The target is HisH from Chlorobiaceae, the glutamine-hydrolysing subunit of imidazole glycerol phosphate synthase. Its site combines a largely hydrophobic stretch of strands with neighbouring loops and polar helical residues. The binder is an antibody Fv with a heavy chain (HC) and a light chain (LC), each numbered sequentially. All structures and effects on binding here come from a prediction model, and none has been measured.

Target sequence: MVFIADYGAGNLHSVQKAFEYLGVKTVVSADASRLSEYSKVLVPGVGAFGHAIGSFNRSGFSDAIREHIDKGRHVLGICLGMQLFLTESEEMGAHRGLDVVAGKVRLFRDTDEKVPQIGWNSVDYCRDSELFRGIPDKSFFYFVHSYYCDPVHSADVVATTFFGGKNFCSAIEKNGIFAVQFHPEKSSEAGLQVLKNFAKC

Starting design: VH: EVQLQESGPGLVKPSQSLSLTCTVTGYSLTSPYASNWLRQLPGNKLEWMGYIFFNGITVYNPSLKRRISITRDTSKNQFFLQLNSVTTEDTATYYCARDPNGGGAIIDYWGQGTSVTVSS VL: DIQMTQTTSSLSASLGDRVTISCRASQDISGFLNWYQQKPDGTVKLLIYYAAYLESGVPSRFSGSGSGTDYSLTISNLDQDDIATYFCQQWDDFPWTFGGGTKLEIK

Structure prediction before any mutation:
């Protein structure tokens, strides 16, 4: 069973539908106190980092997620949820994140490519990963974002994607902390397999 | 200049297959784009039919119940629609179109459209 | 399938006017919405993508807004070239679906 954090940032329906299709039970709740009842937590979201982190903090999810991780339990951040795990973001000014993954969220700059990145792009695996088990290297996933994660520690990065003249971190895996910049719920069979792998780890 | 142009027969009999060609100029089908087919049914009803991605992956609208096939010939810079077992409900204007983001979701260039009537 | 509703099928306005075209989704689509213009000759052009981003080459008098289930296209300083039918399209959940269109006429 997967707890889906409802902190007001949206994108809950598609994620619920994806797990329902997989036969995985979910609970969507804004009550951070219930998080201690679950071993698997998902942080979804779309929109602006500054607004989301404020809502996340006020809901009590920031502290609840840190405690969840400290107990060796699993968390998956999707898109905006991935970005919230980092130390800070430059979106809408400098905003502190959860700092469960050291690094910074940055805007794609100095590129001829249209920003935000919208559409299918390949994901290159840097090392063995629980999330990508059974999914061929260089598989395509669906991206929608203007900002990307820049972790300090290369050991935290499990996958990269090329866009805007750089290989940016598209997936993180660190001691039960999982995060992906793409939308697995929109990424067809490969995306569903990522969600399934998370639910089973 | 990016241009997509539909071609094919304007009249198809019920139960036959509809086959259309899209000829692309101004970019290569080997580029990481999605090549889409759409149609406009009577009453301004736009329907996304499906796409083929540059690597050959196809995605189809479930409403077409596997009657649809989208293929391409990158050497001719063309992609194709085949719609099997057509009925009069398949009478529409058909468009080929490009999504440079590769998801088929955001379509920046459309062909001029070609009218197809399904009638006995 | 996500149903997209444009309740206004036809709209009449004067040159120089400001008009707003509405689109409602049957569920929260998180801004995954585009606006297209179809001219009377049948040619189609992307205007706005991802709810509010202006496509390259589109005049700045076009703008998009909205969130959740409710979205709008605003056209300022109406021009003769704006005679067209306007469609919203969602790309939140498969299959991609379109609204029924809003026909804009200049009186």
């Amino acid at each position: 069973m997967v707890f889906i954090a409802d902190y007001g940032a949206g994108n809950l329906h598609s994620v619920q539908k994806a797990f329902e299709y997989l036969g995985v039970k979910t609970v969507v709740s804004a009550d951070a106190s219930r998080l201690s009842e679950y071993s698997k937590v998902l942080v979804p979201g779309v929109g602006a980092f500054g607004h989301a982190i404020g809502s996340f903090n006020r809901s009590g999810f920031s502290d609840a997620i840190r405690e969840h991780i400290d107990k060796g339990r699993h968390v998956l951040g999707i898109c905006l949820g991935m970005q919230l795990f980092l130390t800070e973001s430059e979106e809408m000014g400098a905003h502190r994140g959860l700092d469960v993954v050291a690094g910074k969220v940055r805007l794609f700059r100095d590129t001829d490519e249209k920003v935000p990145q919208i559409g299918w792009n390949s994901v290159d695996y840097c090392r063995d990963s629980e999330l990508f088990r059974g999914i061929p290297d260089k598989s395509f996933f669906y991206f929608v974002h203007s900002y990307y994660c820049d972790p300090v520690h290369s050991a935290d990065v499990v996958a990269t994607t090329f866009f805007g003249g750089k290989n940016f971190c598209s997936a993180i895996e660190k001691n039960g902390i999982f995060a992906v910049q793409f939308h697995p719920e929109k990424s067809s069979e490969a995306g569903l397999q990522v969600l399934k792998n998370f639910a089973k780890c | 200049e990016v241009q997509l142009q539909e071609s094919g027969p304007g009249l198809v009999k019920p139960s036959q297959s509809l086959s259309l060609t899209c000829t692309v100029t101004g970019y290569s089908l080997t580029s990481p784009y999605a090549s889409n087919w759409l149609r406009q049914l009577p009453g301004n009803k736009l329907e996304w039919m499906g796409y083929i991605f540059f690597n050959g992956i196809t995605v189809y609208n479930p409403s077409l119940k596997r009657r649809i096939s989208i293929t391409r010939d990158t050497s001719k810079n063309q992609f194709f629609l085949q719609l099997n077992s057509v009925t009069t409900e398949d009478t529409a204007t058909y468009y080929c179109a490009r999504d440079p983001n590769g998801g088929g979701a955001i379509i920046d260039y459309w062909g001029q459209g070609t009218s197809v009537t399904v009638s006995s | 399938d996500i149903q997209m509703t444009q309740t206004t099928s036809s709209l009449s306005a004067s040159l120089g006017d400001r008009v707003t075209i509405s689109c409602r989704a049957s569920q929260d689509i998180s801004g995954f919405l585009n606006w297209y213009q179809q001219k009377p000759d049948g040619t189609v052009k992307l205007l706005i993508y991802y709810a509010a981003y202006l496509e390259s080459g589109v005049p700045s008098r076009f703008s998009g807004s909205g969130s959740g289930t409710d979205y709008s296209l605003t056209i300022s300083n109406l021009d003769q070239d704006d005679i067209a039918t306007y469609f919203c399209q969602q790309w939140d959940d498969f299959p991609w679906t379109f609204g029924g269109g809003t026909k804009l006429e200049i009186k």

Binder residues always carry HC or LC, and unprefixed residues belong to the target. The strands present I118, W120, F140, Y142 and V144, the helices H13, S14, K17 and K186, and the loops G10, N11, V46, K114 and P116. At the start, HC CDR-H2 covers W120 and F140, CDR-H3 reaches I118, and LC aromatics spread from P116 to V46. LC D92 and LC D93 form salt bridges with K186 and K17, respectively. Each step is compared with the parent, the best design up to that point.

The first step is HC F53->M, which our model suggests enhances recognition of the target. In CDR-H2, the phenylalanine lies against both W120 and F140, whereas the methionine keeps only W120. Across the interface, LC Q27 gains contact with H13. A flexible, nonpolar chain may fit against the indole more easily than a rigid ring, letting the Fv settle differently. The substitution is carried forward.

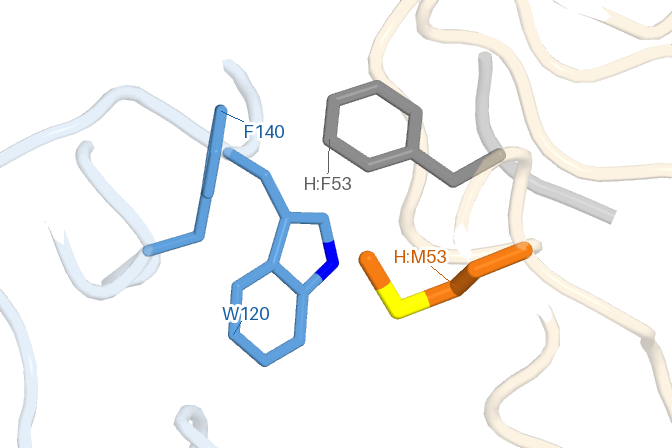
HC F53->M beside target W120 and F140, with the old side chain gray, the new one orange and target residues blue. Throughout, dashed lines are the polar contacts of just the one model drawn; a bond that most other predictions lack is treated as absent in the text.

Next, HC G103->K and LC W91->E are evaluated together, and the predicted effect on binding is strongly unfavorable. In the parent, HC G103 in CDR-H3 only grazes W120 and Y142, while LC W91 in CDR-L3 rests on I118, Y142 and V144. The model cannot place the variant reliably, so its contacts are unknown. Both substitutions bring charge to a hydrophobic surface, and either could be responsible. The parent stays.

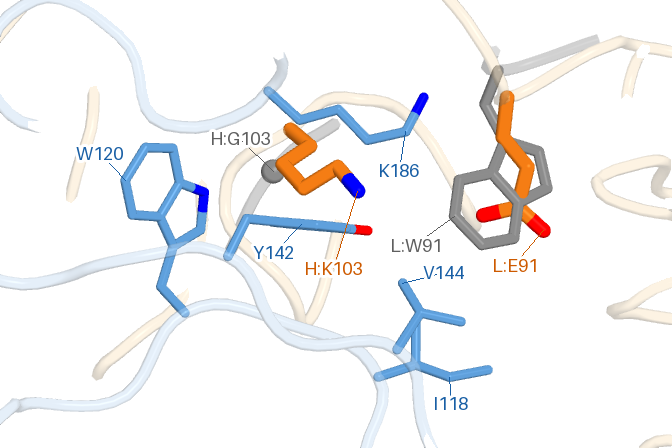
LC W91->E and HC G103->K laid onto the parent's pose, with target I118, W120, Y142, V144 and K186.

If the binder is given LC Y50->K, it is predicted to bind the target far worse. This CDR-L2 tyrosine covers P116, I118 and V144, and with lysine the model finds no dependable arrangement of the complex. Those nonpolar residues suit a broad ring and offer nothing to offset a buried charge, which probably explains the loss. LC Y50 is retained.

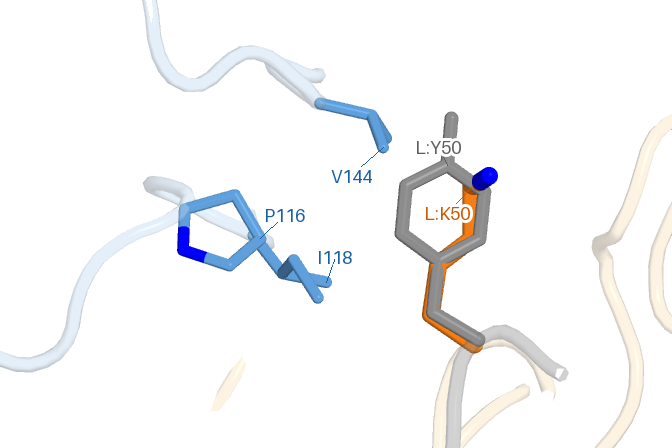
LC Y50->K with target P116, I118 and V144.

From what the model says, LC W91->Q likely diminishes binding sharply. Again the docking becomes too uncertain to describe new contacts. Glutamine is uncharged and is the only change here, so the trouble at this position goes beyond charge. Both it and the earlier glutamate give up the large indole that covers I118, Y142 and V144, suggesting that this patch needs nonpolar bulk. The tryptophan stays.

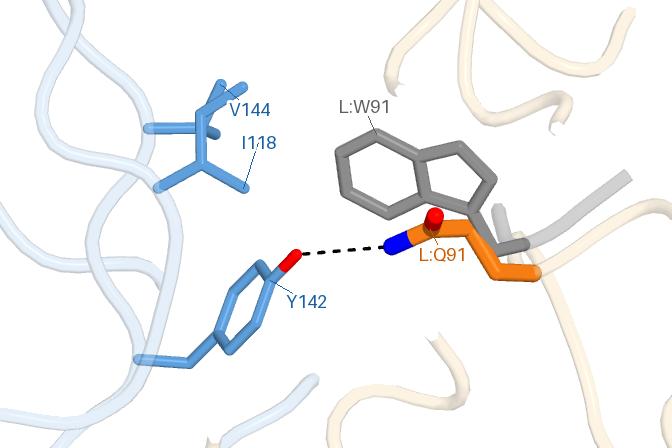
LC W91->Q with target I118, Y142 and V144.

Our model suggests that LC F94->L, in CDR-L3, improves recognition of the target. The phenylalanine merely brushes K17, the leucine makes no lasting contact, and LC S30 loses its packing against V46. These contacts do not explain the gain, although a smaller side chain might let the loop sit more comfortably. This variant becomes the parent.

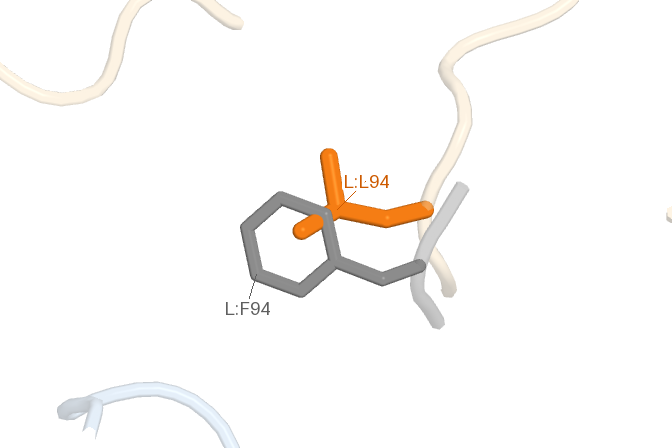
LC F94->L, with no target residue near enough to be drawn.

HC P32->I and HC F54->W are evaluated as a pair, and the computed call is favorable. The CDR-H1 proline has no consistent contact, but the isoleucine reaches F140. In CDR-H2, the phenylalanine touches only F140, while the larger tryptophan spans both F140 and W120. Fuller nonpolar coverage of these aromatic residues is a plausible reason, though the step cannot divide the credit. Both substitutions are carried forward.

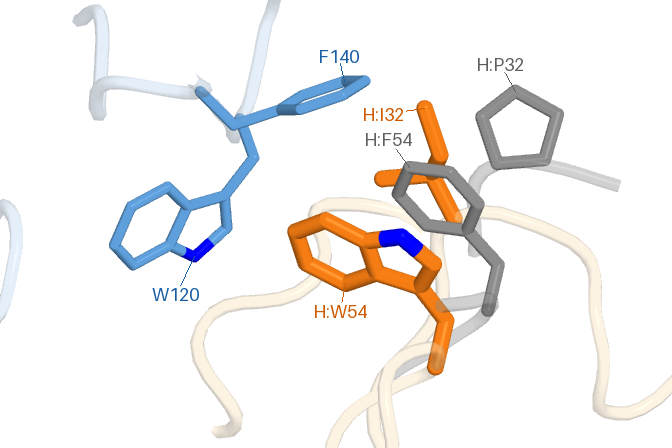
HC F54->W and HC P32->I with target W120 and F140.

Given the framework substitution LC Y49->F, the binder is expected to bind about as well as before. The tyrosine lies against I118, and the phenylalanine keeps that contact and adds K114. Elsewhere, the HC G104 backbone gains a hydrogen bond to Y142, while the LC D92 backbone loses one to S14 and LC D93 stops packing on K17. The hydroxyl appears dispensable, but removing it brings no clear benefit, so the parent stands.

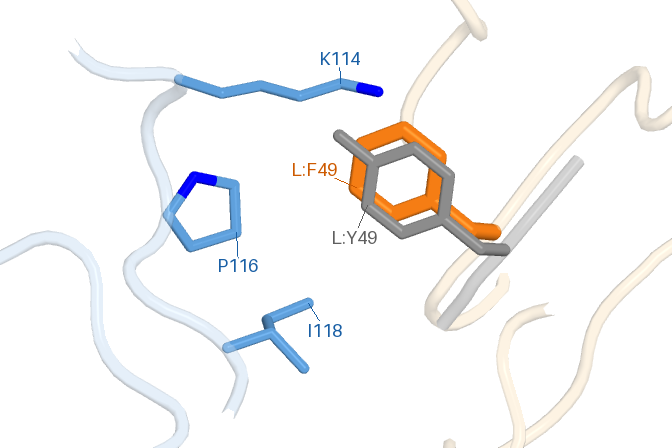
LC Y49->F with target K114, P116 and I118.

According to the model, combining HC I106->V with LC F32->P likely weakens binding greatly. HC I106 in CDR-H3 touches I118, and LC F32 in CDR-L1 sits among V46, V144 and K186. Neither replacement holds a contact. Hydrogen bonds from LC S30 to the N11 backbone and from LC D92 to S14 also disappear, despite new packing of HC I32 on W120 and LC Y53 on V115. Both side chains shrink, and proline also constrains the backbone, so the cause cannot be assigned from this step. Neither is kept.

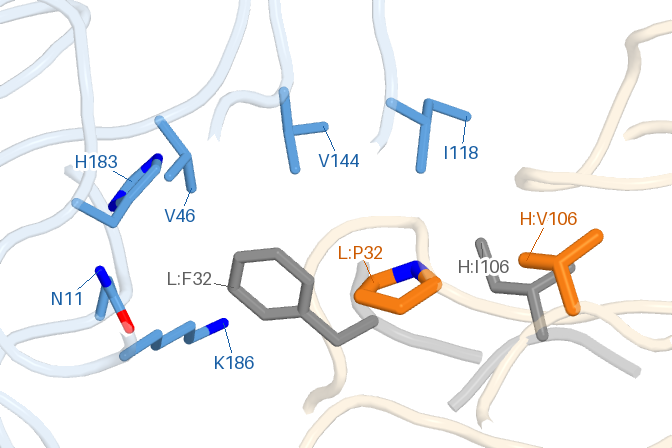
LC F32->P and HC I106->V with target N11, V46, I118, V144, H183 and K186.

Our model suggests that LC F32->I on its own hinders recognition. Like proline, isoleucine fails to keep the ring's contacts with V46, V144 and K186, and the same hydrogen bonds to N11 and S14 are lost. New packing of LC S30 on V46 and LC W91 on I118 does not make up for it. Hydrophobicity alone seems insufficient here: the ring's reach probably fills the gap and steadies the neighbouring polar contacts. LC F32 remains.

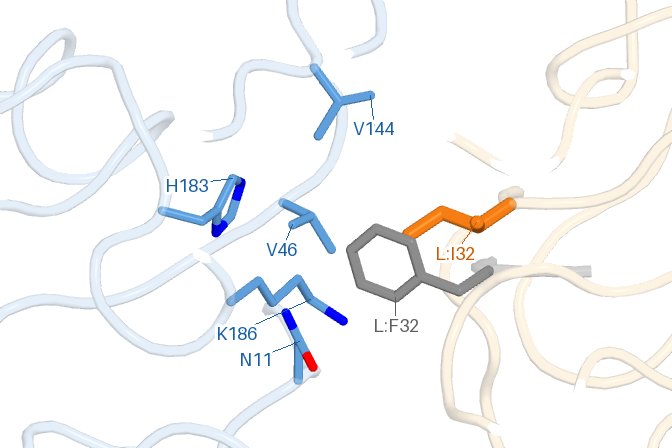
LC F32->I with target N11, V46, V144, H183 and K186.

LC D28->W is evaluated next, and the predicted effect is unfavorable. The CDR-L1 aspartate scarcely reaches G10, whereas the tryptophan packs against it. The added contact does not account for the result. One possibility is that a glycine in a loop offers too little surface to repay replacing a soluble side chain with a bulky one. The parent is unchanged.

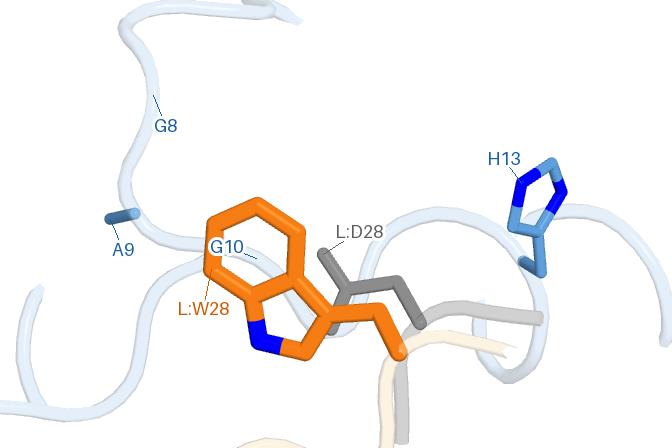
LC D28->W with target G8, A9, G10 and H13.

With LC D93->Y, the binder is predicted to bind much as the parent does. The CDR-L3 aspartate both packs against K17 and forms a salt bridge with it. Tyrosine gives up the charge pairing but lies against S14 and K17, so extra packing may roughly balance the loss. The aspartate is kept.

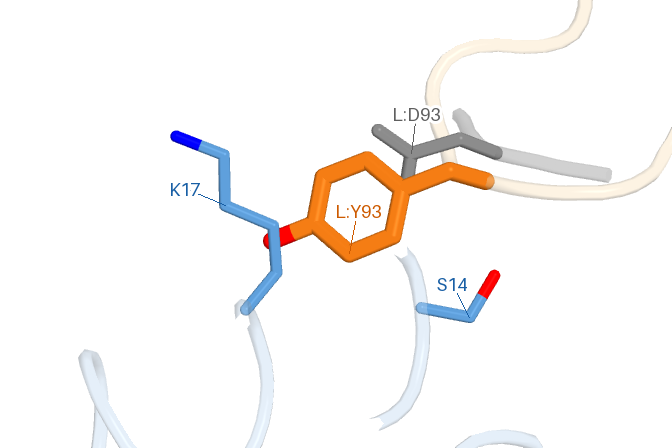
LC D93->Y with target S14 and K17.

From what the model says, HC I57->L together with LC G31->L likely has little effect on binding. HC position 57, in CDR-H2, stays clear of the target with either side chain. In CDR-L1, leucine just reaches G47 where glycine has no regular contact, and HC I32 picks up W120. Such marginal changes fit the flat result, and the pair is not adopted.

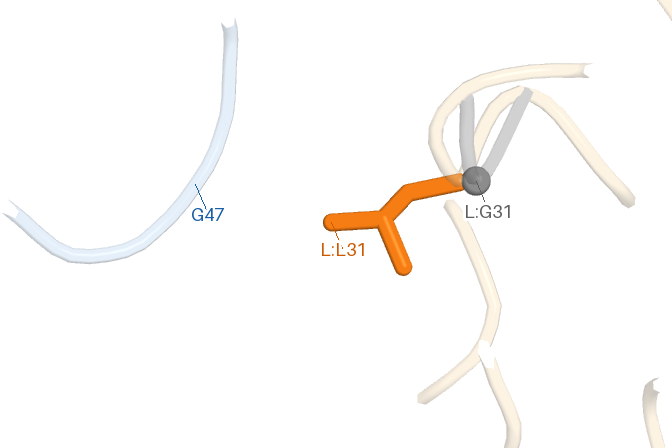
LC G31->L with target G47.

Our model suggests that LC Y53->W with LC D92->T severely hinders recognition. The CDR-L2 tryptophan keeps the tyrosine's contact with P116 and adds V115. The threonine retains the backbone hydrogen bond to K186 but loses the aspartate's salt bridge to it and its hydrogen bonding to S14, although LC D93 now bonds to S14. Losing this polar network is the more visible explanation, but the tryptophan is not tested alone and may contribute. Both are dropped.

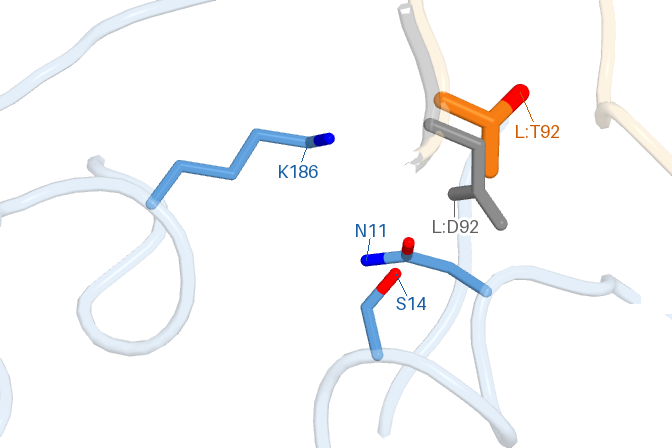
LC D92->T with target N11, S14 and K186.

HC I106->G and LC G31->L are evaluated together, and the computed call is favorable. Glycine gives up the isoleucine's contact with I118, and leucine again only grazes G47. The backbone bonding shifts: HC N101 and HC G102 lose their hydrogen bonds to W120, and HC G102 bonds to Y142 instead. The LC W91 backbone gains a bond to K186, while the LC D92 backbone loses its bond to S14. Glycine may free CDR-H3 to reseat itself. The earlier neutral pair containing LC G31->L hints that the glycine matters more, but neither substitution is isolated. Both are carried forward.

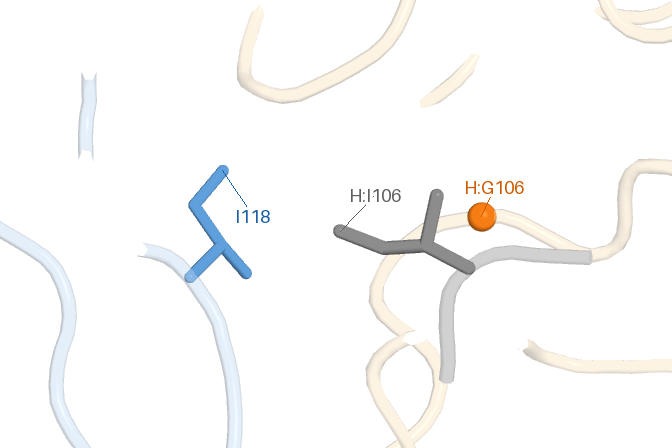
HC I106->G with target I118.

This variant is the best design overall, with a confidently modelled interface and far better predicted binding than the start. It carries HC P32->I, HC F53->M, HC F54->W, HC I106->G, LC G31->L and LC F94->L.

Final design: VH: EVQLQESGPGLVKPSQSLSLTCTVTGYSLTSIYASNWLRQLPGNKLEWMGYIMWNGITVYNPSLKRRISITRDTSKNQFFLQLNSVTTEDTATYYCARDPNGGGAGIDYWGQGTSVTVSS VL: DIQMTQTTSSLSASLGDRVTISCRASQDISLFLNWYQQKPDGTVKLLIYYAAYLESGVPSRFSGSGSGTDYSLTISNLDQDDIATYFCQQWDDLPWTFGGGTKLEIK

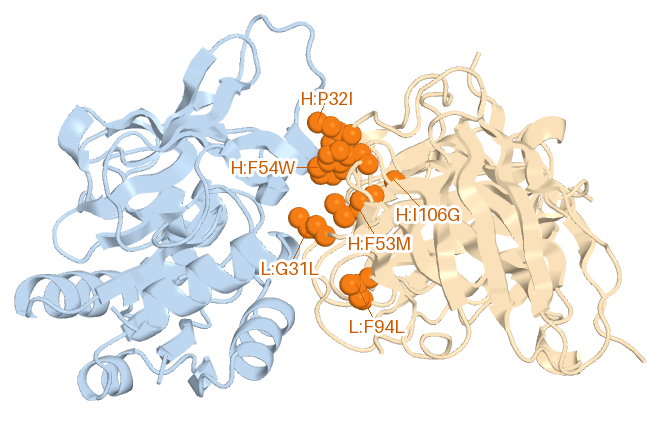
The whole final complex, with the target pale blue, the binder pale orange and side chains that differ from the start as orange spheres.

For this target, the predictions favor nonpolar coverage of the strands with polar contacts alongside. The best-supported requirements are large aromatics at LC W91 over Y142 and V144, LC Y50 over I118 and V144, and LC F32 among V46, V144 and K186. W120 and F140 suit the hydrophobic cluster of HC I32, HC M53 and HC W54. CDR-H3 contributes HC N101 against I118 and a backbone bond from HC G102 to Y142, and needs no side chain at HC position 106 in the final design.

Near the helices, the predictions favor keeping LC D92 by K186, with the caveats that it is only changed in a pair and that only its backbone bond persists in the final model. LC D93 pairs with K17 but tolerates tyrosine, and LC Y49 tolerates phenylalanine. They argue against lysine at LC position 50, polar replacements for LC W91, smaller nonaromatic residues in place of LC F32, and tryptophan at LC position 28 beside G10.